# Swapping side chains on a minibinder for a DUF4387 protein

Our target was a bacterial DUF4387 domain-containing protein.

Target sequence: MMEYNLRDICSVIRSKNSGPYELTFDVIFKDFDMYNKVKAARAINEKAFAELFNIPMSDIMALVYFDPAKAVKITIIRPIPSGALGETDVYGAQQHSPLMGYTFNM

Starting binder sequence: MTEAKRRVIEFLRANGTKDPEALRRLEAIFENGGTQEEFVLVAIEVLMDGDIPEEDLPEEVYEVFGAR

Co-folded model of the target and the binder:
């Protein structure tokens, strides 16, 4: 058992708007060996993501392991619609911050 | 590998991108002789921007990405 920091094992962690009420996160791993271990353990899963983002699991519309890209794609219902008054990140590119601190054991 | 990368670009151009600027960056890396790592990183990002199901991907994607 070892502790891993997601930031250290991924080449890309990003978010973007995928619709007016949807926010998508891309988590792309540096290599296939680590990706396959994370997938087998399901170290990124709906419960962990919901706890990390402090949202109900029902807000997670999809969480998919996409093997060719060594990536996990997560889509959620956004808390503030794109373009609403008070929105500071129109493209959703800065919403991934909690993922940058995610750690897990496997 | 050069021919497989060209086929990946053709595929992404035809099917896969909502971000034409990222595709142009990918094309520039290919034309300027960029490293395999540079090409793959951007190609993955272009691919992830689309919604192409895994079963529709041409074999060249797997070959270029090292995914088999």
């Amino acid at each position: 058992m070892m502790e891993y920091n997601l930031r250290d094992i991924c080449s890309v962690i990003r978010s973007k708007n995928s619709g007016p009420y949807e926010l998508t996160f891309d988590v792309i791993f540096k290599d296939f060996d680590m990706y396959n271990k994370v997938k087998a353990a399901r170290a990124i899963n709906e419960k962990a993501f919901a706890e990390l983002f402090n949202i109900p699991m029902s807000d997670i519309m999809a969480l998919v392991y996409f093997d060719p890209a060594k990536a996990v794609k997560i889509t959620i219902i956004r808390p503030i619609p794109s373009g609403a008054l008070g929105e500071t990140d129109v493209y959703g590119a800065q919403q991934h911050s909690p993922l940058m601190g995610y750690t897990f054991n496997m | 590998m050069t021919e497989a990368k060209r086929r990946v670009i053709e595929f992404l151009r035809a099917n896969g991108t909502k971000d034409p600027e990222a595709l142009r960056r990918l094309e520039a890396i290919f034309e300027n002789g960029g490293t395999q790592e540079e090409f793959v990183l951007v190609a993955i990002e272009v691919l992830m921007d689309g919604d192409i199901p895994e079963e529709d991907l041409p074999e060249e994607v797997y070959e270029v990405f090292g995914a088999r």

Every structure and outcome here was computed, so treat the effects on binding as reasonable guesses rather than measurements.

## 1. L57P

We began in a binder loop, where L57 rested against the target's F66 and P68. With L57P, binding was likely to be poorer, so the starting sequence remained the working design. The complex had no reliable pose. Proline probably shortened the side chain's reach and constrained the loop.

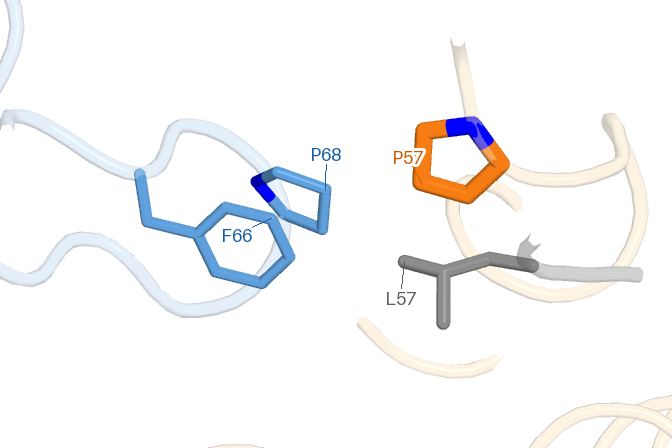
L57P beside target F66 and P68, with the old side chain gray, the new one orange and target residues blue. Dashes in these pictures mark polar contacts in a single prediction; a bond that most other predictions lack is treated as absent in the text.

## 2. M48F+L57F

Alongside L57, this design changed M48 in the binder's third helix, which touched target D26, F66, A69, A71 and K73 and hydrogen-bonded to K73 through its backbone. The variant gave a predicted affinity loss. Its placement was uncertain; either rigid ring may have fitted badly where a flexible chain had been.

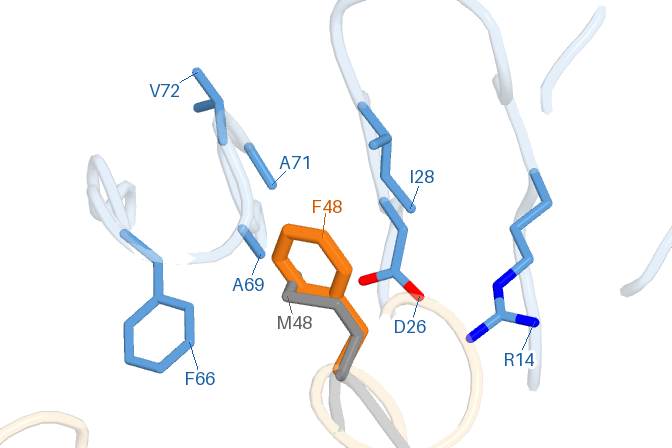
M48F, laid onto the earlier pose, among target R14, D26, I28, F66, A69 and A71.

## 3. D51E

The binder's loop residue D51 formed a salt bridge with target K73. What happened when we lengthened it to glutamate? Predicted binding stayed put, and the working design stood. E51 held no lasting contact, which suggests the bridge was dispensable.

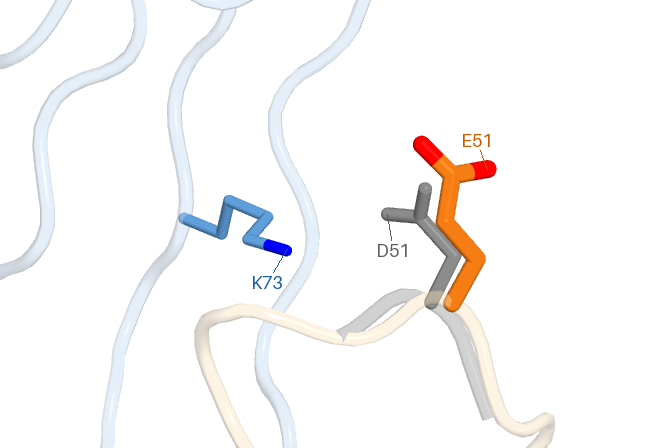
D51E near target K73.

## 4. E45N

Back in helix 3, the binder's E45 lay against target V12 and made a backbone hydrogen bond to R14. With E45N, binding was expected to be comparable, and the swap was not kept. Asparagine also hydrogen-bonded to R14, so a neutral polar group apparently sufficed.

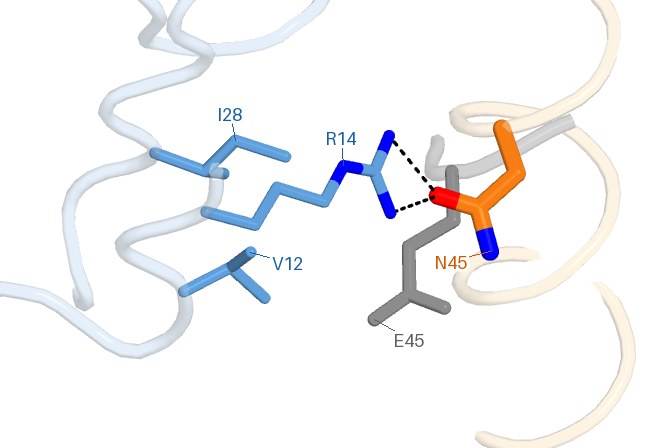
E45N with target V12, R14 and I28.

## 5. L41T+F65W

Next came two peripheral binder residues: L41 in helix 3 grazed target S11 and V12, and F65 in helix 4 grazed target F32 and P68. This pair led to a predicted loss of affinity. No dependable pose emerged. Threonine may have weakened its helix, or tryptophan may have crowded the edge.

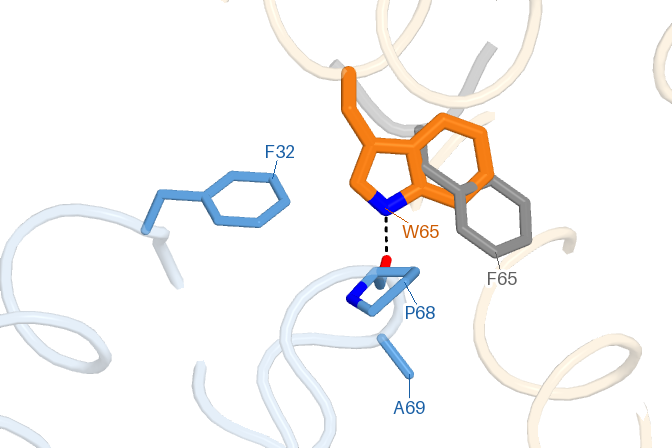
F65W near target F32, P68 and A69.

## 6. D49T+E59M

The binder's D49, in helix 3, paired with the positive charge of target K16, while E59 in helix 4 had no regular partner. With both swapped, predicted binding went down. T49 only brushed target R14 and K16, and M59 found nothing to hold. Threonine's modest taste for helices might have mattered, but the contacts did not identify a cause.

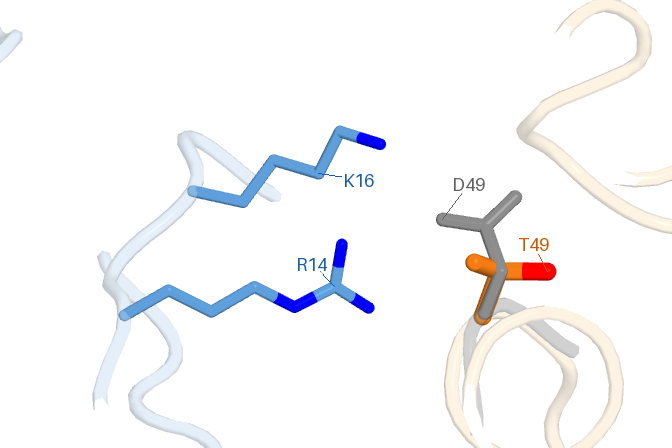
D49T beside target R14 and K16.

## 7. E54I+F65Y

The binder's loop residue E54 leaned on target F66 and P68, with its negative charge close to that of target D67. Its companion here was the peripheral F65. With E54I+F65Y, binding was likely to be far poorer. The pose was unreliable. Isoleucine removed the like charge, but perhaps this spot needed a polar tip; the tyrosine could also have been responsible.

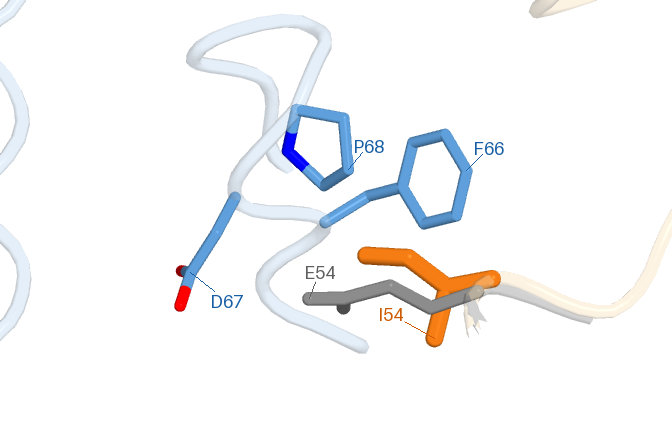
E54I, laid onto the earlier pose, by target F66, D67 and P68.

## 8. D49L+L57I

This design revisited the binder's D49, partner of target K16, and L57, on target F66 and P68. The prediction was affinity parity, so neither swap went forward. I57 preserved the packing, while L49 merely skimmed K16. Elsewhere, binder M48 reached target I28 and binder A67 left P68. Apparently the K16 salt bridge could be spared, and position 57 accepted a similar aliphatic chain.

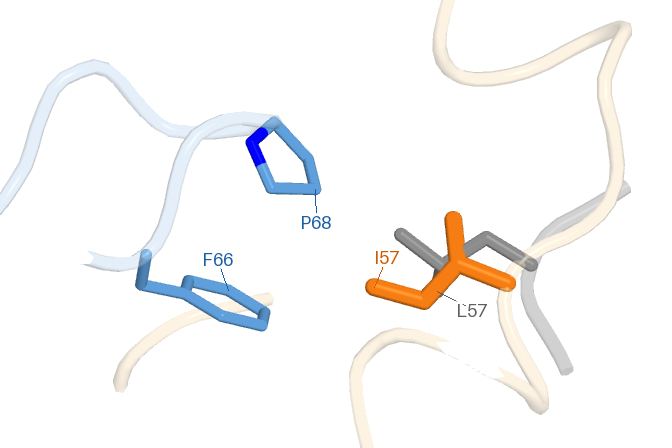
L57I against target F66 and P68.

## 9. D51Y+E54K

Here we replaced two acids in the binder's loop: D51, paired with target K73, and E54, next to target F66, D67 and P68. Predicted binding fell. You might have expected lysine to attract D67, but there was no trustworthy pose, and we could not separate its effect from the tyrosine's.

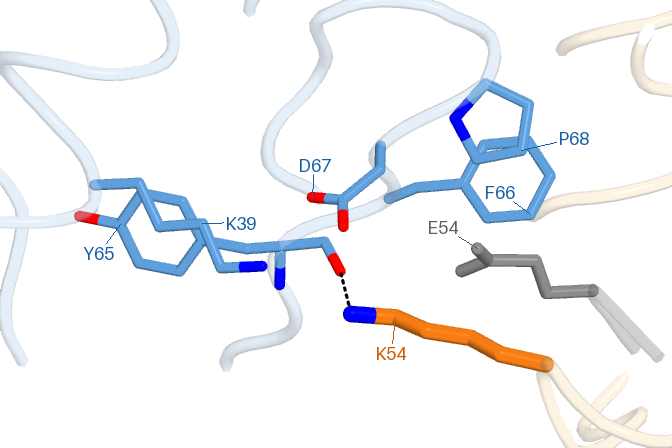
E54K near target Y65, F66, D67 and P68.

## 10. M48K+E54S

Now the binder's M48, nestled by target F66, A69 and A71, changed together with E54, the neighbor of target D67. With these swaps, binding was expected to be much poorer. The binder could not be placed with confidence. Lysine plausibly put a charge into a largely nonpolar patch, and serine may have been too short to pack.

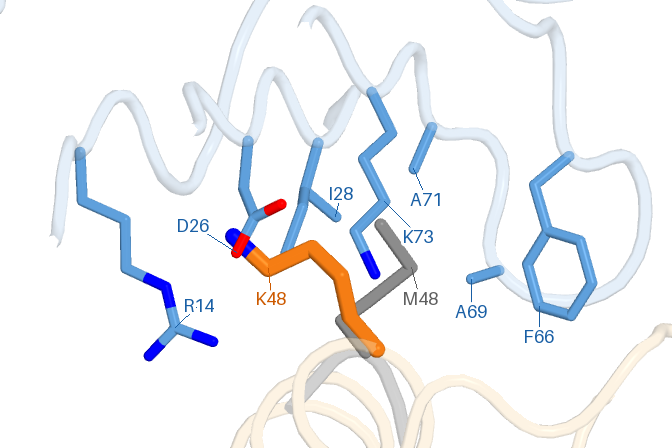
M48K, laid onto the earlier pose, among target D26, I28, F66, A69, A71 and K73.

## 11. E54R

This time the binder's E54, on target F66 and P68 and near D67, changed alone. Variant E54R brought a predicted affinity loss. With no convincing pose, we could only infer that an opposite charge was not enough, and that arginine might be too bulky here.

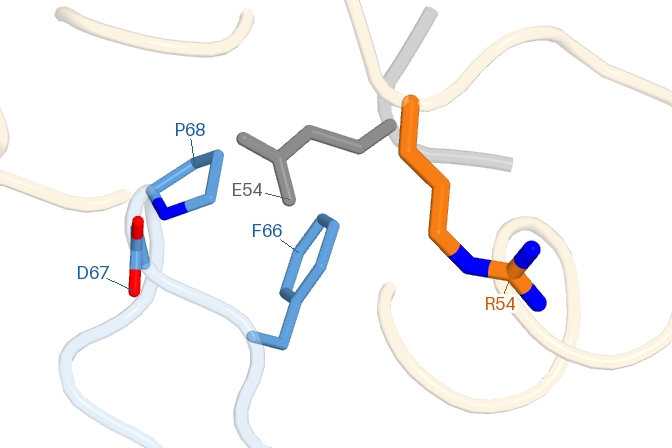
E54R beside target F66, D67 and P68.

## 12. M48E

We then looked at the binder's M48 by itself, in its niche between target D26, F66, A69, A71 and K73. With glutamate there, predicted binding dropped sharply. No credible pose remained. Burying a charge, especially beside the acidic D26, was probably costly.

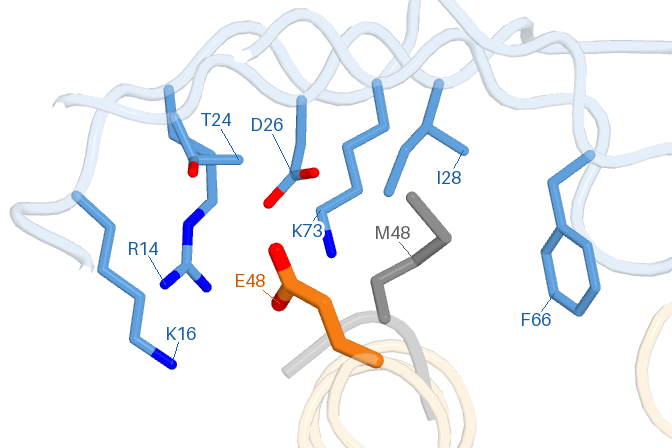
M48E among target R14, K16, D26, I28, F66 and K73.

## 13. Y62W+F65L

In the binder's fourth helix, Y62 sat on target P68, and F65 lightly touched target F32 and P68. With Y62W+F65L, binding was likely to be better, and this became the working design.

W62 covered target D67 as well as P68, and L65 settled onto P68. Binder E54 gained a hydrogen bond to the D67 backbone, while binder L47 and A67 lost touch with target F66 and P68, respectively. A broader ring and a smaller neighbor may have enclosed the proline more snugly, though the credit belonged to the pair.

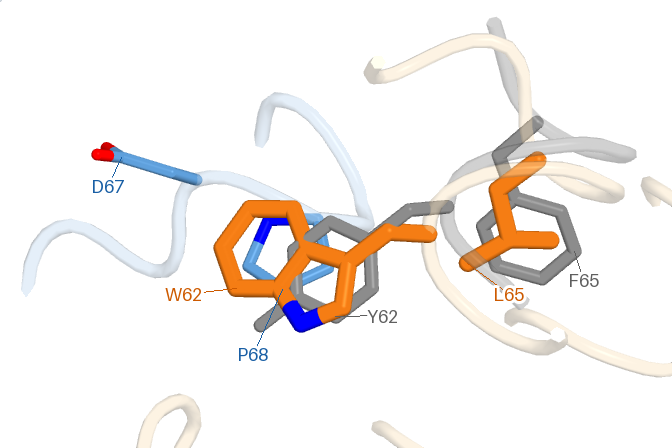
Y62W+F65L around target D67 and P68.

## 14. E54Q

The binder's E54 now lay on target F66 and P68 and hydrogen-bonded to the backbone of D67, still close to its charge. Variant E54Q yielded a predicted affinity gain and became the working design.

Q54 hydrogen-bonded to the backbones of target Y65 and D67 and packed against F66, D67 and P68. Glutamine keeps glutamate's length, drops the charge and adds a hydrogen-bond donor. That combination could explain why it suited the site when arginine had not.

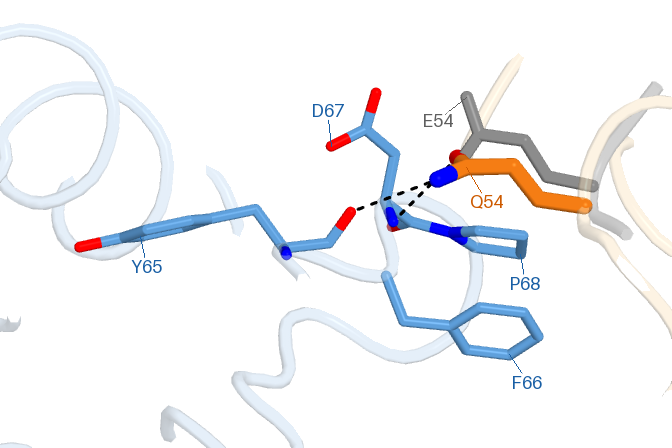
E54Q with target Y65, F66, D67 and P68.

## 15. L57P+L65A

The binder's L57 touched target F66 and P68, and its L65 also touched P68. When both were swapped, predicted binding went down steeply. The pose became uncertain. Proline had already been unfavorable alone, and alanine presumably stripped more cover from P68.

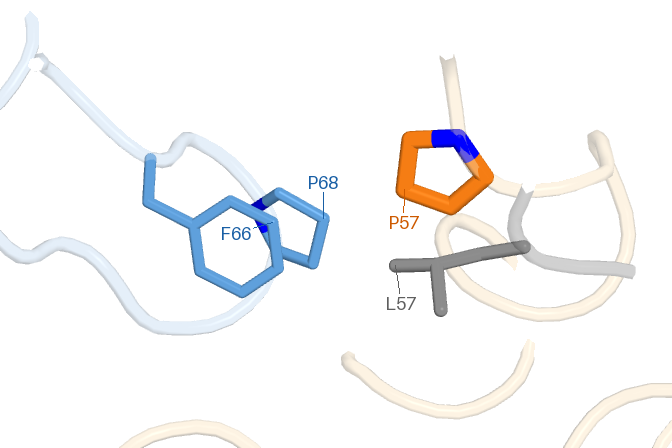
L57P near target F66 and P68.

## 16. W62V

The binder's W62 spanned target D67 and P68. With W62V, binding was expected to be far poorer. Valine scarcely reached P68, and binder Q54 and A67 lost their packing on target D67 and F32, respectively. The large ring seemed to support its neighbors' contacts as well as its own.

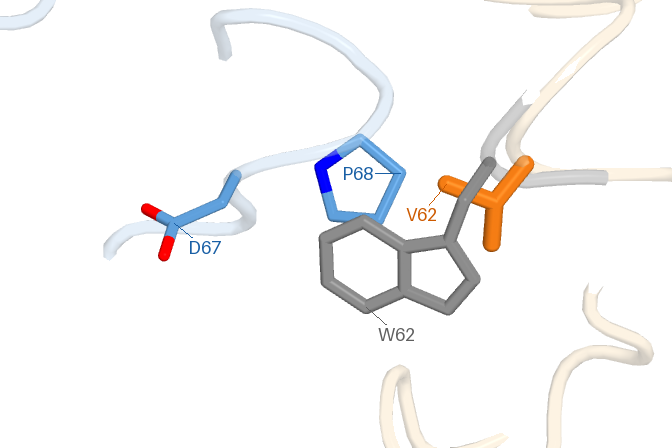
W62V by target D67 and P68.

## 17. L41F+A67G

The binder's L41 by now had no consistent target contact, while A67, in the tail, rested on target F32. This variant gave a predicted gain in affinity and became the working design.

F41 still had no steady partner, and G67 only grazed target F32 and D67. Binder M48 lost contact with target F66, and binder D49 no longer sat near the like charge of target D26. Easing that repulsion might have helped, but the contacts offered no clear explanation.

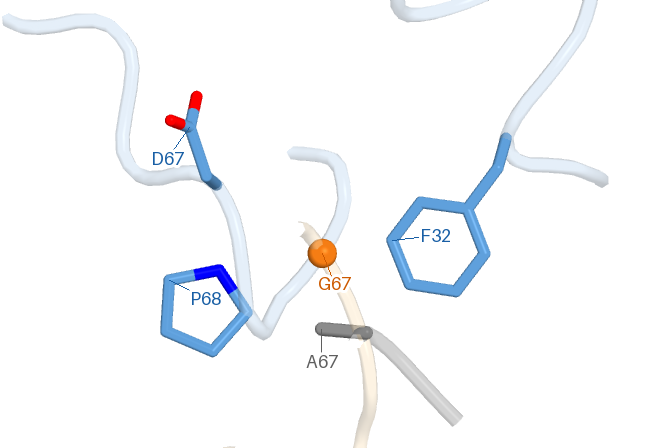
A67G near target F32, D67 and P68.

## 18. E45W+G67E

At this point the binder's E45 formed a salt bridge with target R14, and G67 brushed target F32 and D67. With both swaps, predicted binding fell a long way, and they were dropped.

W45 packed on target V12 and R14, with a backbone hydrogen bond to R14. E67 touched target F32 and hydrogen-bonded to N36, but approached the acidic D33. Binder I44 and M48 picked up target I28 and F66, whereas Q54 and L65 lost packing on D67 and P68. The repulsion, lost bridge and loosened grip on P68 may have outweighed the additions.

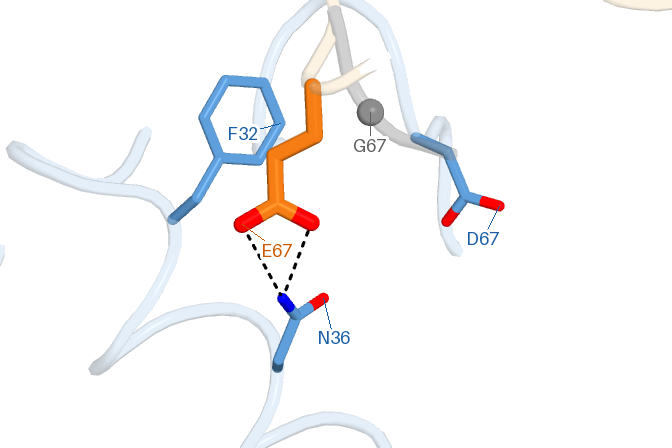
G67E beside target F32, N36 and D67.

## 19. L47A+D51F

The binder's L47, in helix 3, lay against target F66, and D51 paired with target K73. With L47A+D51F, binding was likely to be much poorer, so the working design stood. No reliable pose was found. Alanine may have uncovered F66, or phenylalanine may have suited the charged surroundings badly.

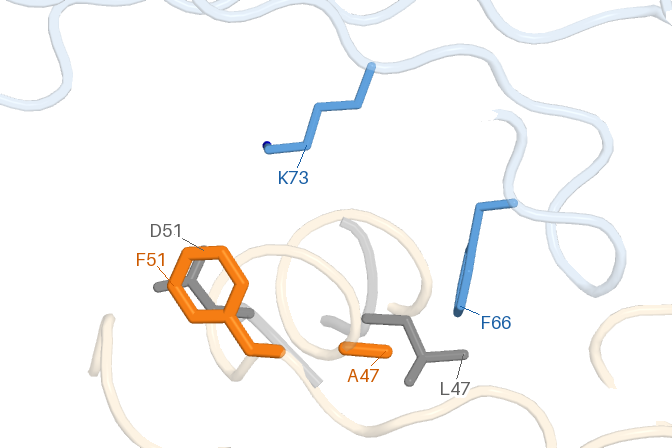
L47A+D51F near target F66 and K73.

## What the predictions favored

The best design overall carried L41F+E54Q+Y62W+F65L+A67G. It had a confidently modelled interface and was predicted to bind far better than the start.

Final sequence: MTEAKRRVIEFLRANGTKDPEALRRLEAIFENGGTQEEFVFVAIEVLMDGDIPQEDLPEEVWEVLGGR

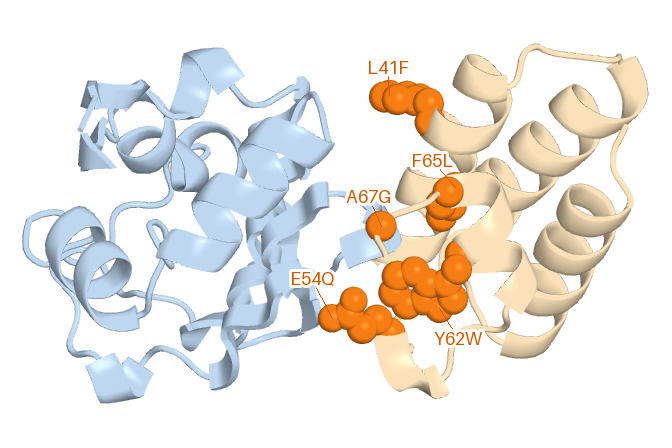
The final complex, with the target pale blue, the binder pale orange and side chains that differ from the start as orange spheres.

So what did this target want? The predictions favored close packing around its F66 and P68: a leucine-like chain at binder position 57, a large aromatic at 62, and leucines at 47 and 65, though those last two were never varied alone. At binder position 54 they favored glutamine, a neutral amide able to reach the target's backbone. On helix 3, they favored flexible, nonpolar M48 against target A69 and A71, with I44 alongside.

The salt bridges from binder E45, D49 and D51 to target R14, K16 and K73 remained, but each position accepted a replacement without one. The predictions argued against glutamate at 48, arginine at 54, proline at 57 and valine at 62. Less certainly, since these came from paired swaps, they also discouraged lysine or a ring at 48 and an acidic tail near target D33.